Designing a minibinder against muconolactone delta-isomerase

The target is muconolactone delta-isomerase from Amycolatopsis acidiphila.

Target sequence: MEFLVRQQNNTPPEEREALRPKERARAQELREAGILVKIWRVLGSTDSIALYEAADADALHEALLSLPTARWMKFQVEPLVTHPQEKKT

Starting binder, a 93-residue minibinder: ETAEEIIARLRNDPEYRTVGLQFDFLYNQAQLAPNAFEQYSYNAKEAVEDFIEDLVESEAEKAQLRADYEVVRVEAERLAREARRSGVGRASQ

A model of the two together, with the target as the first chain:
Amino acid sequence: MEFLVRQQNNTPPEEREALRPKERARAQELREAGILVKIWRVLGSTDSIALYEAADADALHEALLSLPTARWMKFQVEPLVTHPQEKKT
Amino acid sequence: ETAEEIIARLRNDPEYRTVGLQFDFLYNQAQLAPNAFEQYSYNAKEAVEDFIEDLVESEAEKAQLRADYEVVRVEAERLAREARRSGVGRASQ
Repeated sequence: MEFLVRQQNNTPPEEREALRPKERARAQELREAGILVKIWRVLGSTDSIALYEAADADALHEALLSLPTARWMKFQVEPLVTHPQEKKT
Repeated sequence: ETAEEIIARLRNDPEYRTVGLQFDFLYNQAQLAPNAFEQYSYNAKEAVEDFIEDLVESEAEKAQLRADYEVVRVEAERLAREARRSGVGRASQ
């Protein structure tokens, strides 16, 4: 099941700098696991929008909380289903 | 190299286009919403550092991108100060 998640990241600057390598490493683990499908930075912000593949909401919740900066993040989650127009070539 | 030339160069390079867009946003927002300049400047810096962490291996390229940011930031700050004096931003309230 796919979830579109807006990720507001309010990590303090010092913590953000310290955690940047760990955040990258965890995102790569989630990508290799097929959980993090795609991520965008929202232009002019420190926020992101990410597409997740997870079995259910509990699995998604676990993935989001595993992010090193999760304690400073807010998530807006939209569960998705296939739009009929995506079946066109 | 000027801020505008840096932005054009980065935007025209597929590898650096996302950084060029972030710098262009900062540069334009300095003029349109000058009271938020410090936040936009920080956001652009974080975008550069995330880009460097993920996609840049060369220390010379990292140094160039950080230098490019400073040139753009300094000019954007000047434009923000100019815009504050003229009252730009009140019209958007």

Every structure and every effect on binding described here comes from computation, not from an experiment.

The first round mutated the binder with Q22E, which was predicted to be highly beneficial for binding. Gln22, in the binder's second helix, had rested against the target's Leu43 and hydrogen-bonded to the backbone of its Gly44. Glutamate, nearly the same shape, kept both interactions and added a salt bridge to the target's Arg41. Gaining a charge pair without giving up the fit probably explains the improvement. The binder's Asp50 also picked up the target's Arg24, and this design became the running best.

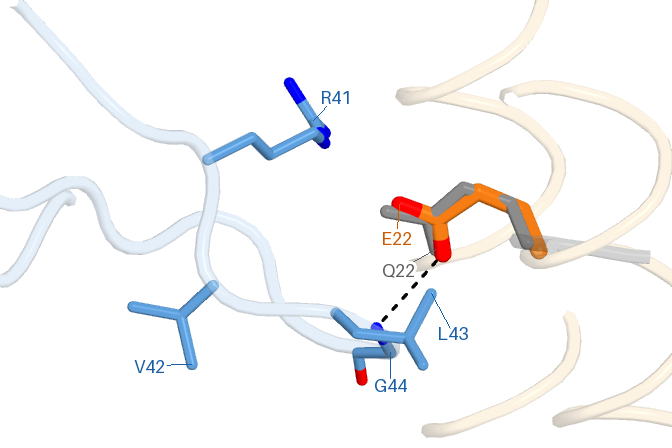
Q22E beside the target's Arg41, Val42, Leu43 and Gly44, with the old side chain in gray, the new one in orange and target residues in blue. These views use one predicted model apiece and draw its polar contacts as dashes; the text follows the consensus of the predictions, so the two can differ.

Round two tried A47W, and the model suggested that it severely hindered recognition of the target. Ala47, in the binder's third helix, had only grazed the target's Arg41. With tryptophan there, the binder could not be placed reliably. The likeliest reading is that the large ring had no room, and the alanine stayed.

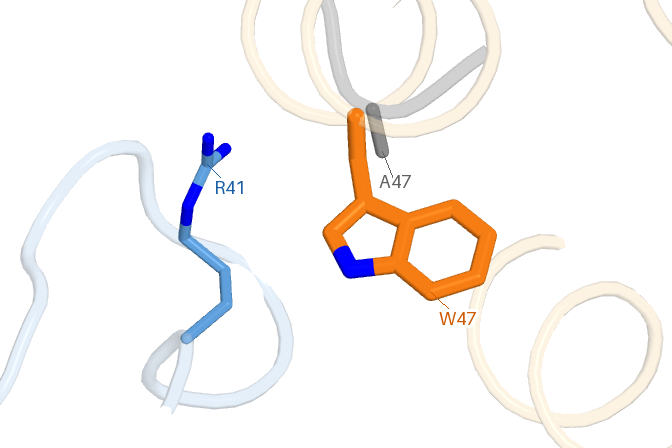
A47W with the target's Arg41.

Next came E53H with D54E: a worse binder, by prediction. In the third helix, His53 kept the old glutamate's contacts with the target's Arg20 and Pro21 and also reached Arg24, while Glu54 preserved the salt bridge to Arg24. The binder's Asp50, however, lost its hold on that arginine. The new side chains may have displaced it, though neither can be blamed individually. Both were dropped.

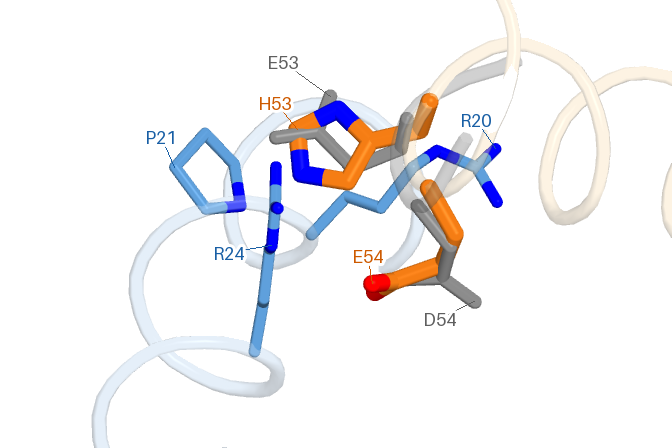
E53H and D54E with the target's Arg20, Pro21 and Arg24.

With N43G and D54E in round four, the complex was likely much looser than with the running best. The binder's Asn43 had lain against Gly44 and Ser45 in a target loop, hydrogen-bonding to the Gly44 backbone. Glycine gave all that up and made only a backbone hydrogen bond to the target's Arg41. Glu54 still paired with the target's Arg24, and Asp50 again lost it. Removing the asparagine's grip, with a residue that also tends to destabilize helices, plausibly hurt, but N43G was never tested alone.

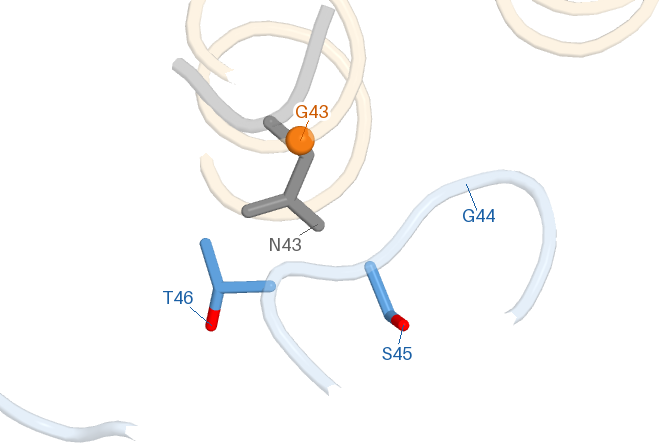
N43G beside the target's Gly44, Ser45 and Thr46.

When round five introduced E49R, affinity was expected to fall sharply. The binder's Glu49 made only slight contact with the target's Arg20, yet the arginine variant had no dependable binding pose. Reversing a charge next to an arginine-rich surface may have caused repulsion, even from the edge of the interface. The glutamate was kept.

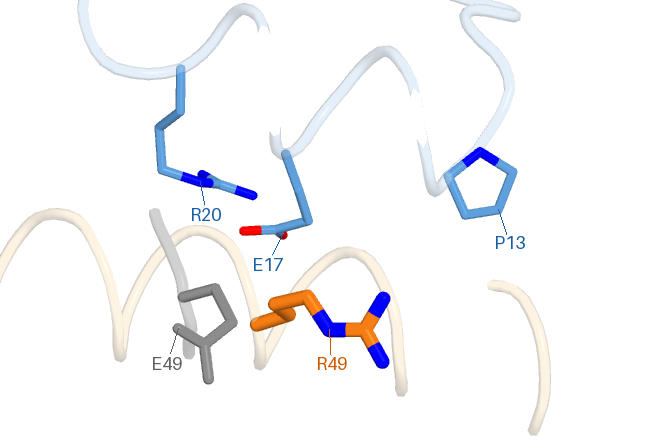
E49R with the target's Pro13, Glu17 and Arg20.

With A47E and D50Q engineered into the binder, the target was predicted to find it a far looser partner. Asp50, in the third helix, had formed salt bridges with the target's Arg16, Arg20, Arg24 and Arg41. Glutamine removed that charge, while glutamate put a longer side chain where Ala47 had sat near Arg41. Either could explain why no credible complex emerged, and the pair was discarded.

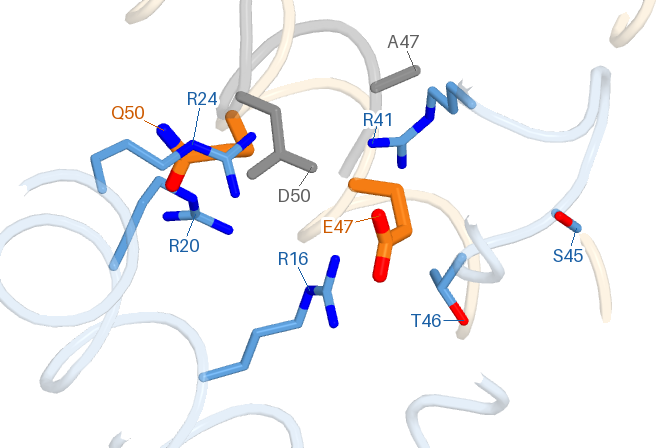
D50Q and A47E, with the variant laid onto the earlier design's pose, among the target's Arg16, Arg20, Arg24, Arg41, Ser45 and Thr46.

Round seven combined L21N, E49Y and D50E, which were computed to be very harmful to binding. The binder's Leu21 and Glu49 had only brushed the target's Leu43 and Arg20, respectively, whereas Asp50 sat among the arginines. Glutamate retained its charge but lengthened its reach, which may have spoiled the geometry. With three mutations and no trustworthy pose, the cause remained open, and none was kept.

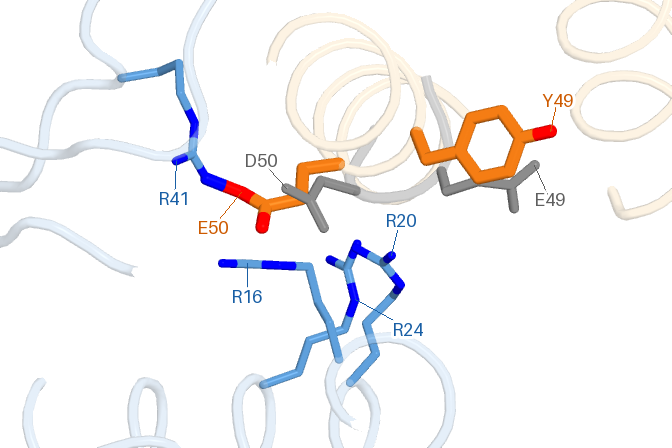
D50E and E49Y with the target's Arg16, Arg20, Arg24 and Arg41.

The model suggested that L26F, in round eight, strongly hindered recognition of the target. Leu26, in the binder's second helix, had no consistent contact with the target, yet the variant could not be docked with confidence. The contacts do not explain this, though the bulkier ring may have disturbed the binder's own packing. The leucine stayed.

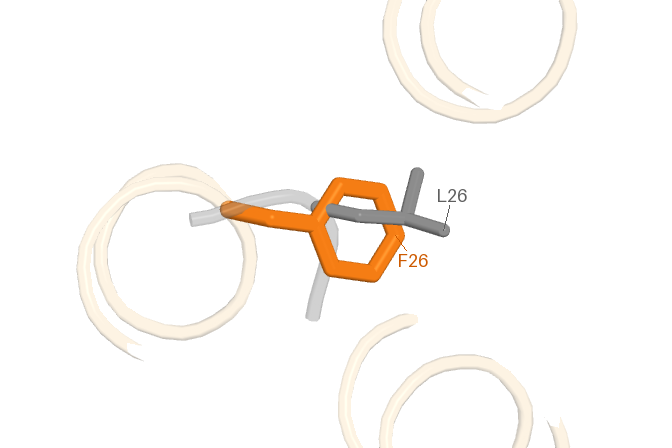
L26F, with no target residue close enough to be drawn.

Round nine brought E22F, F25T and E49D: a much worse predicted binder. Phenylalanine at position 22 could not form the glutamate's salt bridge to the target's Arg41. Threonine replaced the Phe25 ring that had covered the target's Leu43 and Gly44, and aspartate shortened the outlying Glu49. No convincing pose remained to separate these effects, and all three were set aside.

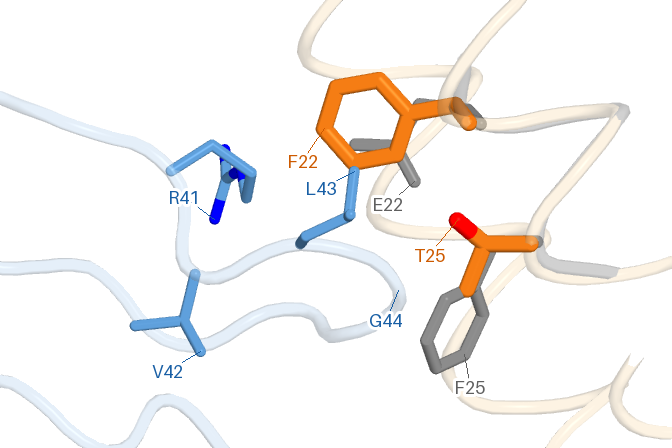
E22F and F25T beside the target's Arg41, Val42, Leu43 and Gly44.

With E46D and L55Q in round ten, the complex was likely tighter than with the running best. In the third helix, Asp46 kept the glutamate's salt bridges to the target's Arg16 and Arg20 and its contact with Thr46, and added a salt bridge to Arg41. The binder's Tyr42 also reached the target's Thr46, and its Asn43 gained a backbone hydrogen bond to Arg41, although Asp50 lost Arg24. Position 55 stayed off the interface, so a better fit by the shorter acid is the natural, if unproven, explanation. Both mutations were carried forward.

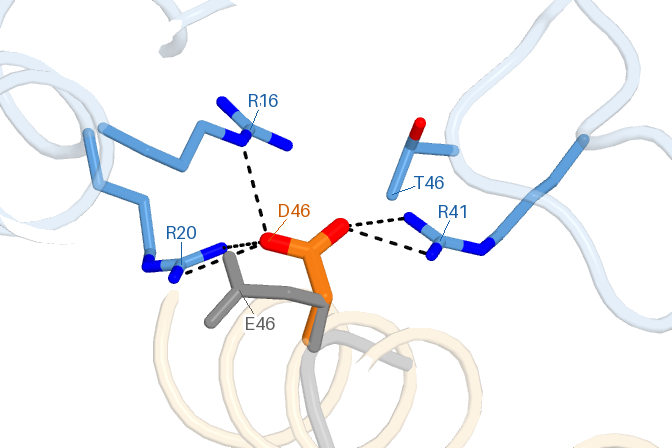
E46D among the target's Arg16, Arg20, Arg41 and Thr46.

Round eleven made A47V, and affinity was expected to drop steeply. The binder's Ala47 now sat directly against the target's Arg41. Valine did too, but the salt bridge between that arginine and the binder's Glu22 disappeared. Even a little extra bulk seemed enough to disturb Arg41, consistent with the tryptophan and glutamate variants. Alanine was retained.

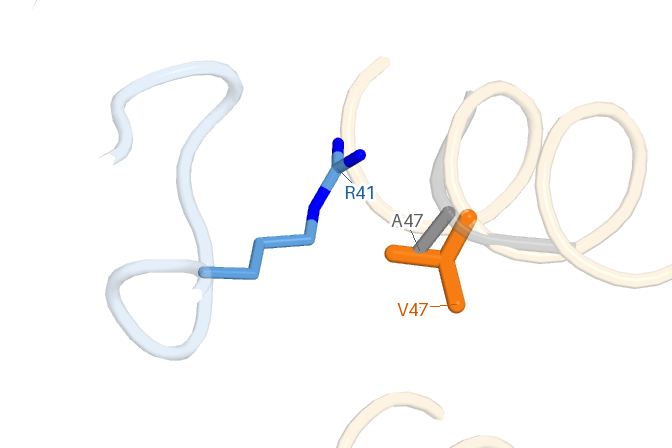
A47V with the target's Arg41.

Given A80S in round twelve, the binder was predicted to be an essentially unchanged partner for the target. Position 80 lies in the binder's fourth helix, and neither alanine nor serine made lasting contact with the target. The added hydroxyl apparently had nothing to offer, and it was not adopted.

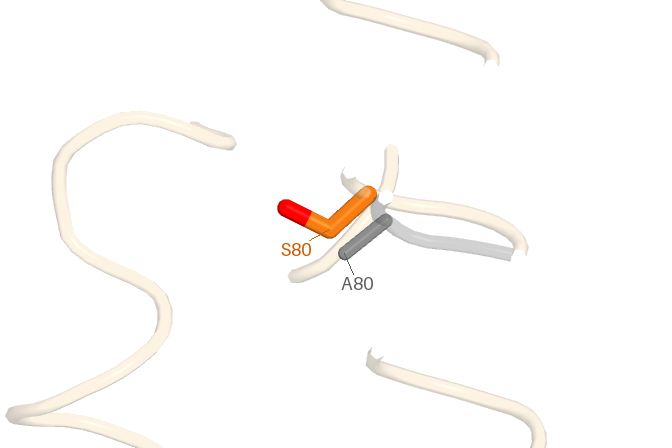
A80S, with no target residue near enough to be drawn.

For predicted binding, I6V in round thirteen was inconsequential. This position in the binder's first helix was away from the target with either side chain. The binder's Glu49 was no longer close to the like-charged Glu17 of the target, but that brought no evident benefit, and the running best stood.

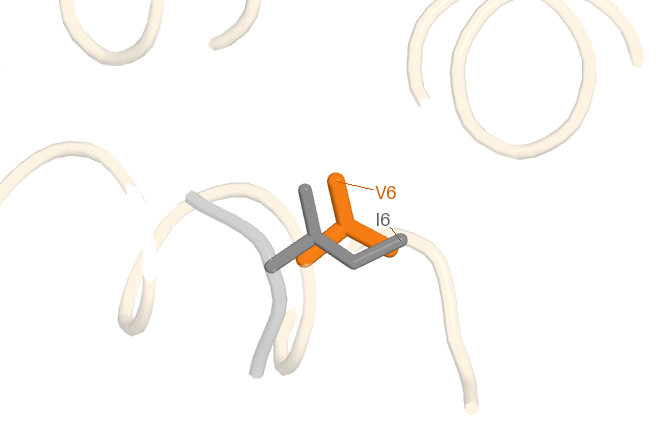
I6V, with no target residue close enough to be drawn.

Round fourteen joined L32R, K45R and E53L, which the model suggested enhanced recognition of the target. Only position 53 touched the target, where leucine lay against Arg20 and Arg24 as glutamate had. Arginine has a hydrocarbon stem beneath its charged tip, and leucine may suit that surface. The binder's Asp50 also regained its salt bridge to Arg24, and Asp46 settled against the target's Arg16. The two new arginines made no steady contact, but indirect contributions cannot be excluded. All three mutations entered the running best.

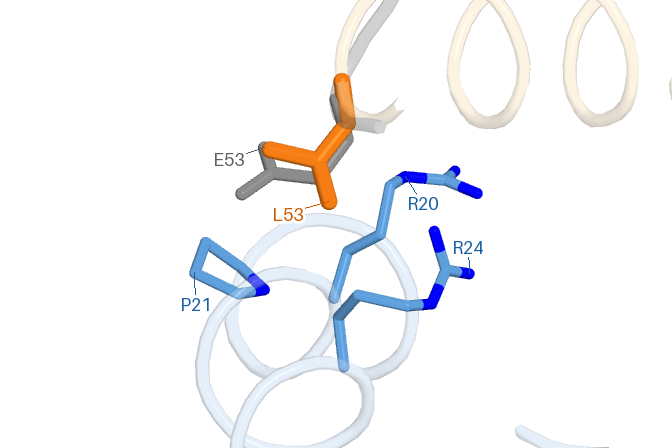
E53L with the target's Arg20, Pro21 and Arg24.

Then came E22L, F25L and D54H: by prediction, a far worse binder. The binder gave up the acids that paired with the target's Arg41 and Arg24, along with the ring over Leu43 and Gly44, and it no longer found a reliable pose. Losing charge pairs at both ends of the site is a plausible cause, though the mutations were not separated. None was kept.

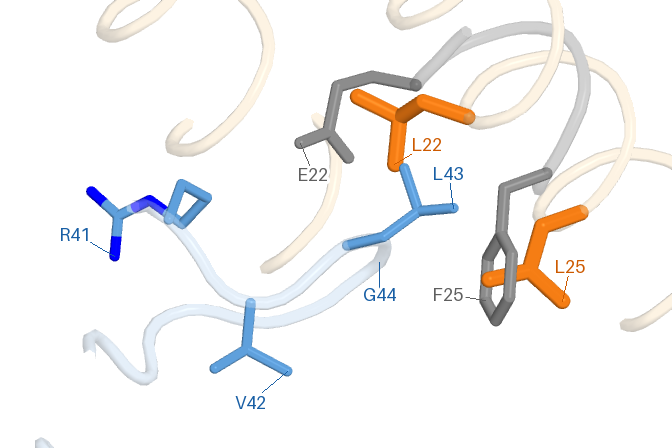
E22L and F25L beside the target's Arg41, Val42, Leu43 and Gly44.

In round sixteen, the complex bearing E22R, D46S and E49V was likely far looser than with the running best. Arg22 put a positive charge where glutamate had paired with the target's Arg41. Serine could not replace Asp46's salt bridges to Arg16, Arg20 and Arg41, and valine removed the acid near Arg20. Together they probably undid the charge match. The model could not settle on a complex, and the variant was dropped.

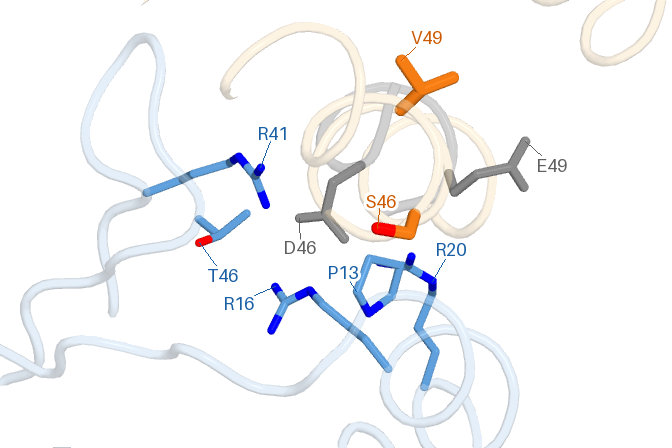
D46S and E49V, with the variant laid onto the earlier design's pose, near the target's Pro13, Arg16, Arg20, Arg41 and Thr46.

With F25N in round seventeen, affinity was expected to stay about where it was. Asparagine still touched the target's Leu43, though it lost the ring's contact with Gly44. The aromatic side chain thus seemed dispensable, which points suspicion toward the accompanying mutations in the F25T and F25L rounds. With nothing gained, Phe25 remained.

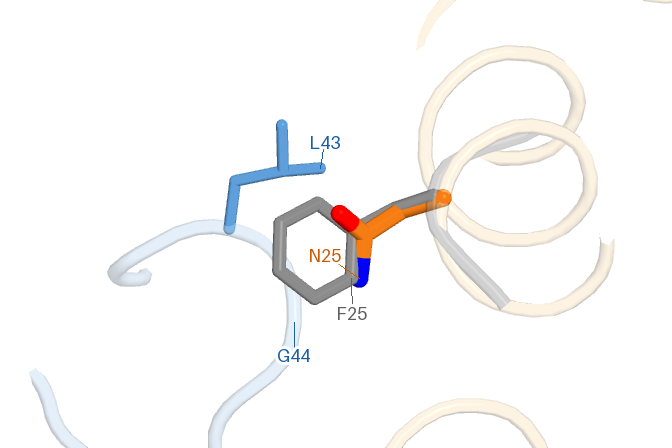
F25N beside the target's Leu43 and Gly44.

Once E49A and D50N were built in, the target was predicted to find the binder a much looser partner. Asparagine is close to aspartate in size but uncharged, and the salt bridges from position 50 to the target's Arg20, Arg24 and Arg41 vanished. The pose shifted, leaving both mutated residues without stable contact and pulling the binder's Ala47 off Arg41 and its Leu53 off Arg24. The lost charge at 50 probably mattered most, although an acid was also removed at 49. Neither mutation was retained.

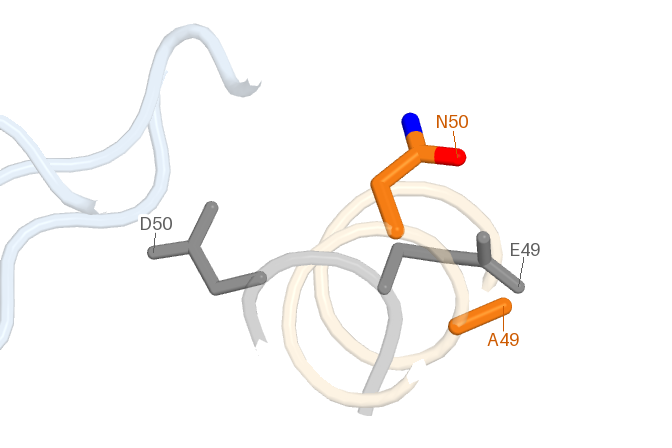
D50N and E49A, with the old binder laid onto the new pose and no target residue close enough to be drawn.

Round nineteen paired L21F with D46N, and the combination was computed to be harmful to binding. Phe21 only skimmed the target's Leu43, as leucine had. Asn46 traded the aspartate's salt bridges for a hydrogen bond to the target's Arg20, and the binder's Glu22 and Asn43 both lost their bonds to Arg41. New contacts from Asp50 to Arg24 and Arg41 apparently did not compensate. This suggests that position 46 needed charge as well as shape.

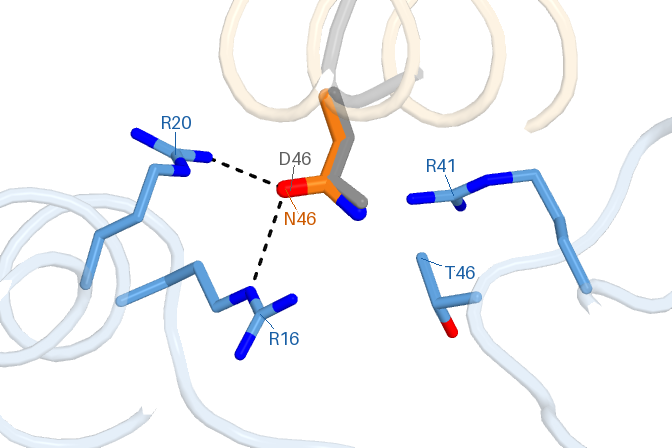
D46N among the target's Arg16, Arg20, Arg41 and Thr46.

The best design overall was the one from round fourteen, carrying Q22E, L32R, K45R, E46D, E53L and L55Q. It had a confidently modelled interface and was predicted to bind far better than the starting design.

Final sequence: ETAEEIIARLRNDPEYRTVGLEFDFLYNQAQRAPNAFEQYSYNARDAVEDFILDQVESEAEKAQLRADYEVVRVEAERLAREARRSGVGRASQ

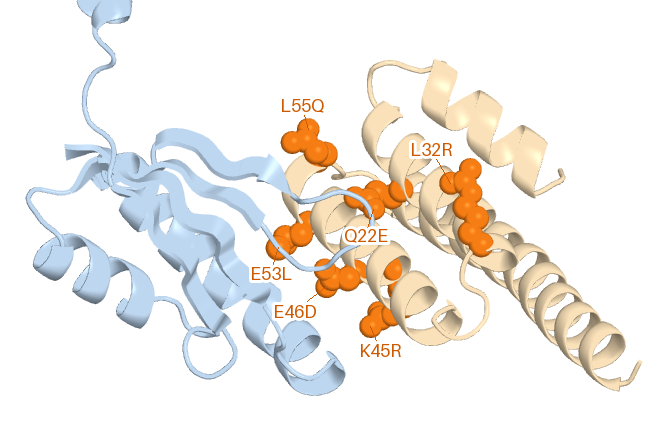
The whole final complex, with the target in pale blue, the binder in pale orange and side chains that differ from the start as orange spheres.

For this target, the predictions favor a binder that meets Arg16, Arg20, Arg24 and Arg41 with well-placed acids. On the binder, that means glutamate at 22 and aspartates at 46, 50 and 54, with the clearest evidence at 22, where the mutation was made alone. Around these, the favored design has Asn43 hydrogen-bonding to the target's Gly44 backbone, Tyr42 against its Pro13 and Thr46, and leucine at 53 against its Arg20 and Arg24. Binder position 25 contacts the target's Leu43 and accepts either phenylalanine or asparagine.

The predictions argue against anything larger than alanine at binder position 47, arginine at 49, and phenylalanine at 26, even though that last position makes no steady contact with the target. They also disfavor neutralizing the interface acids, lengthening Asp50 or Asp54, and stripping the side chain from Asn43, although those changes were only tested alongside others.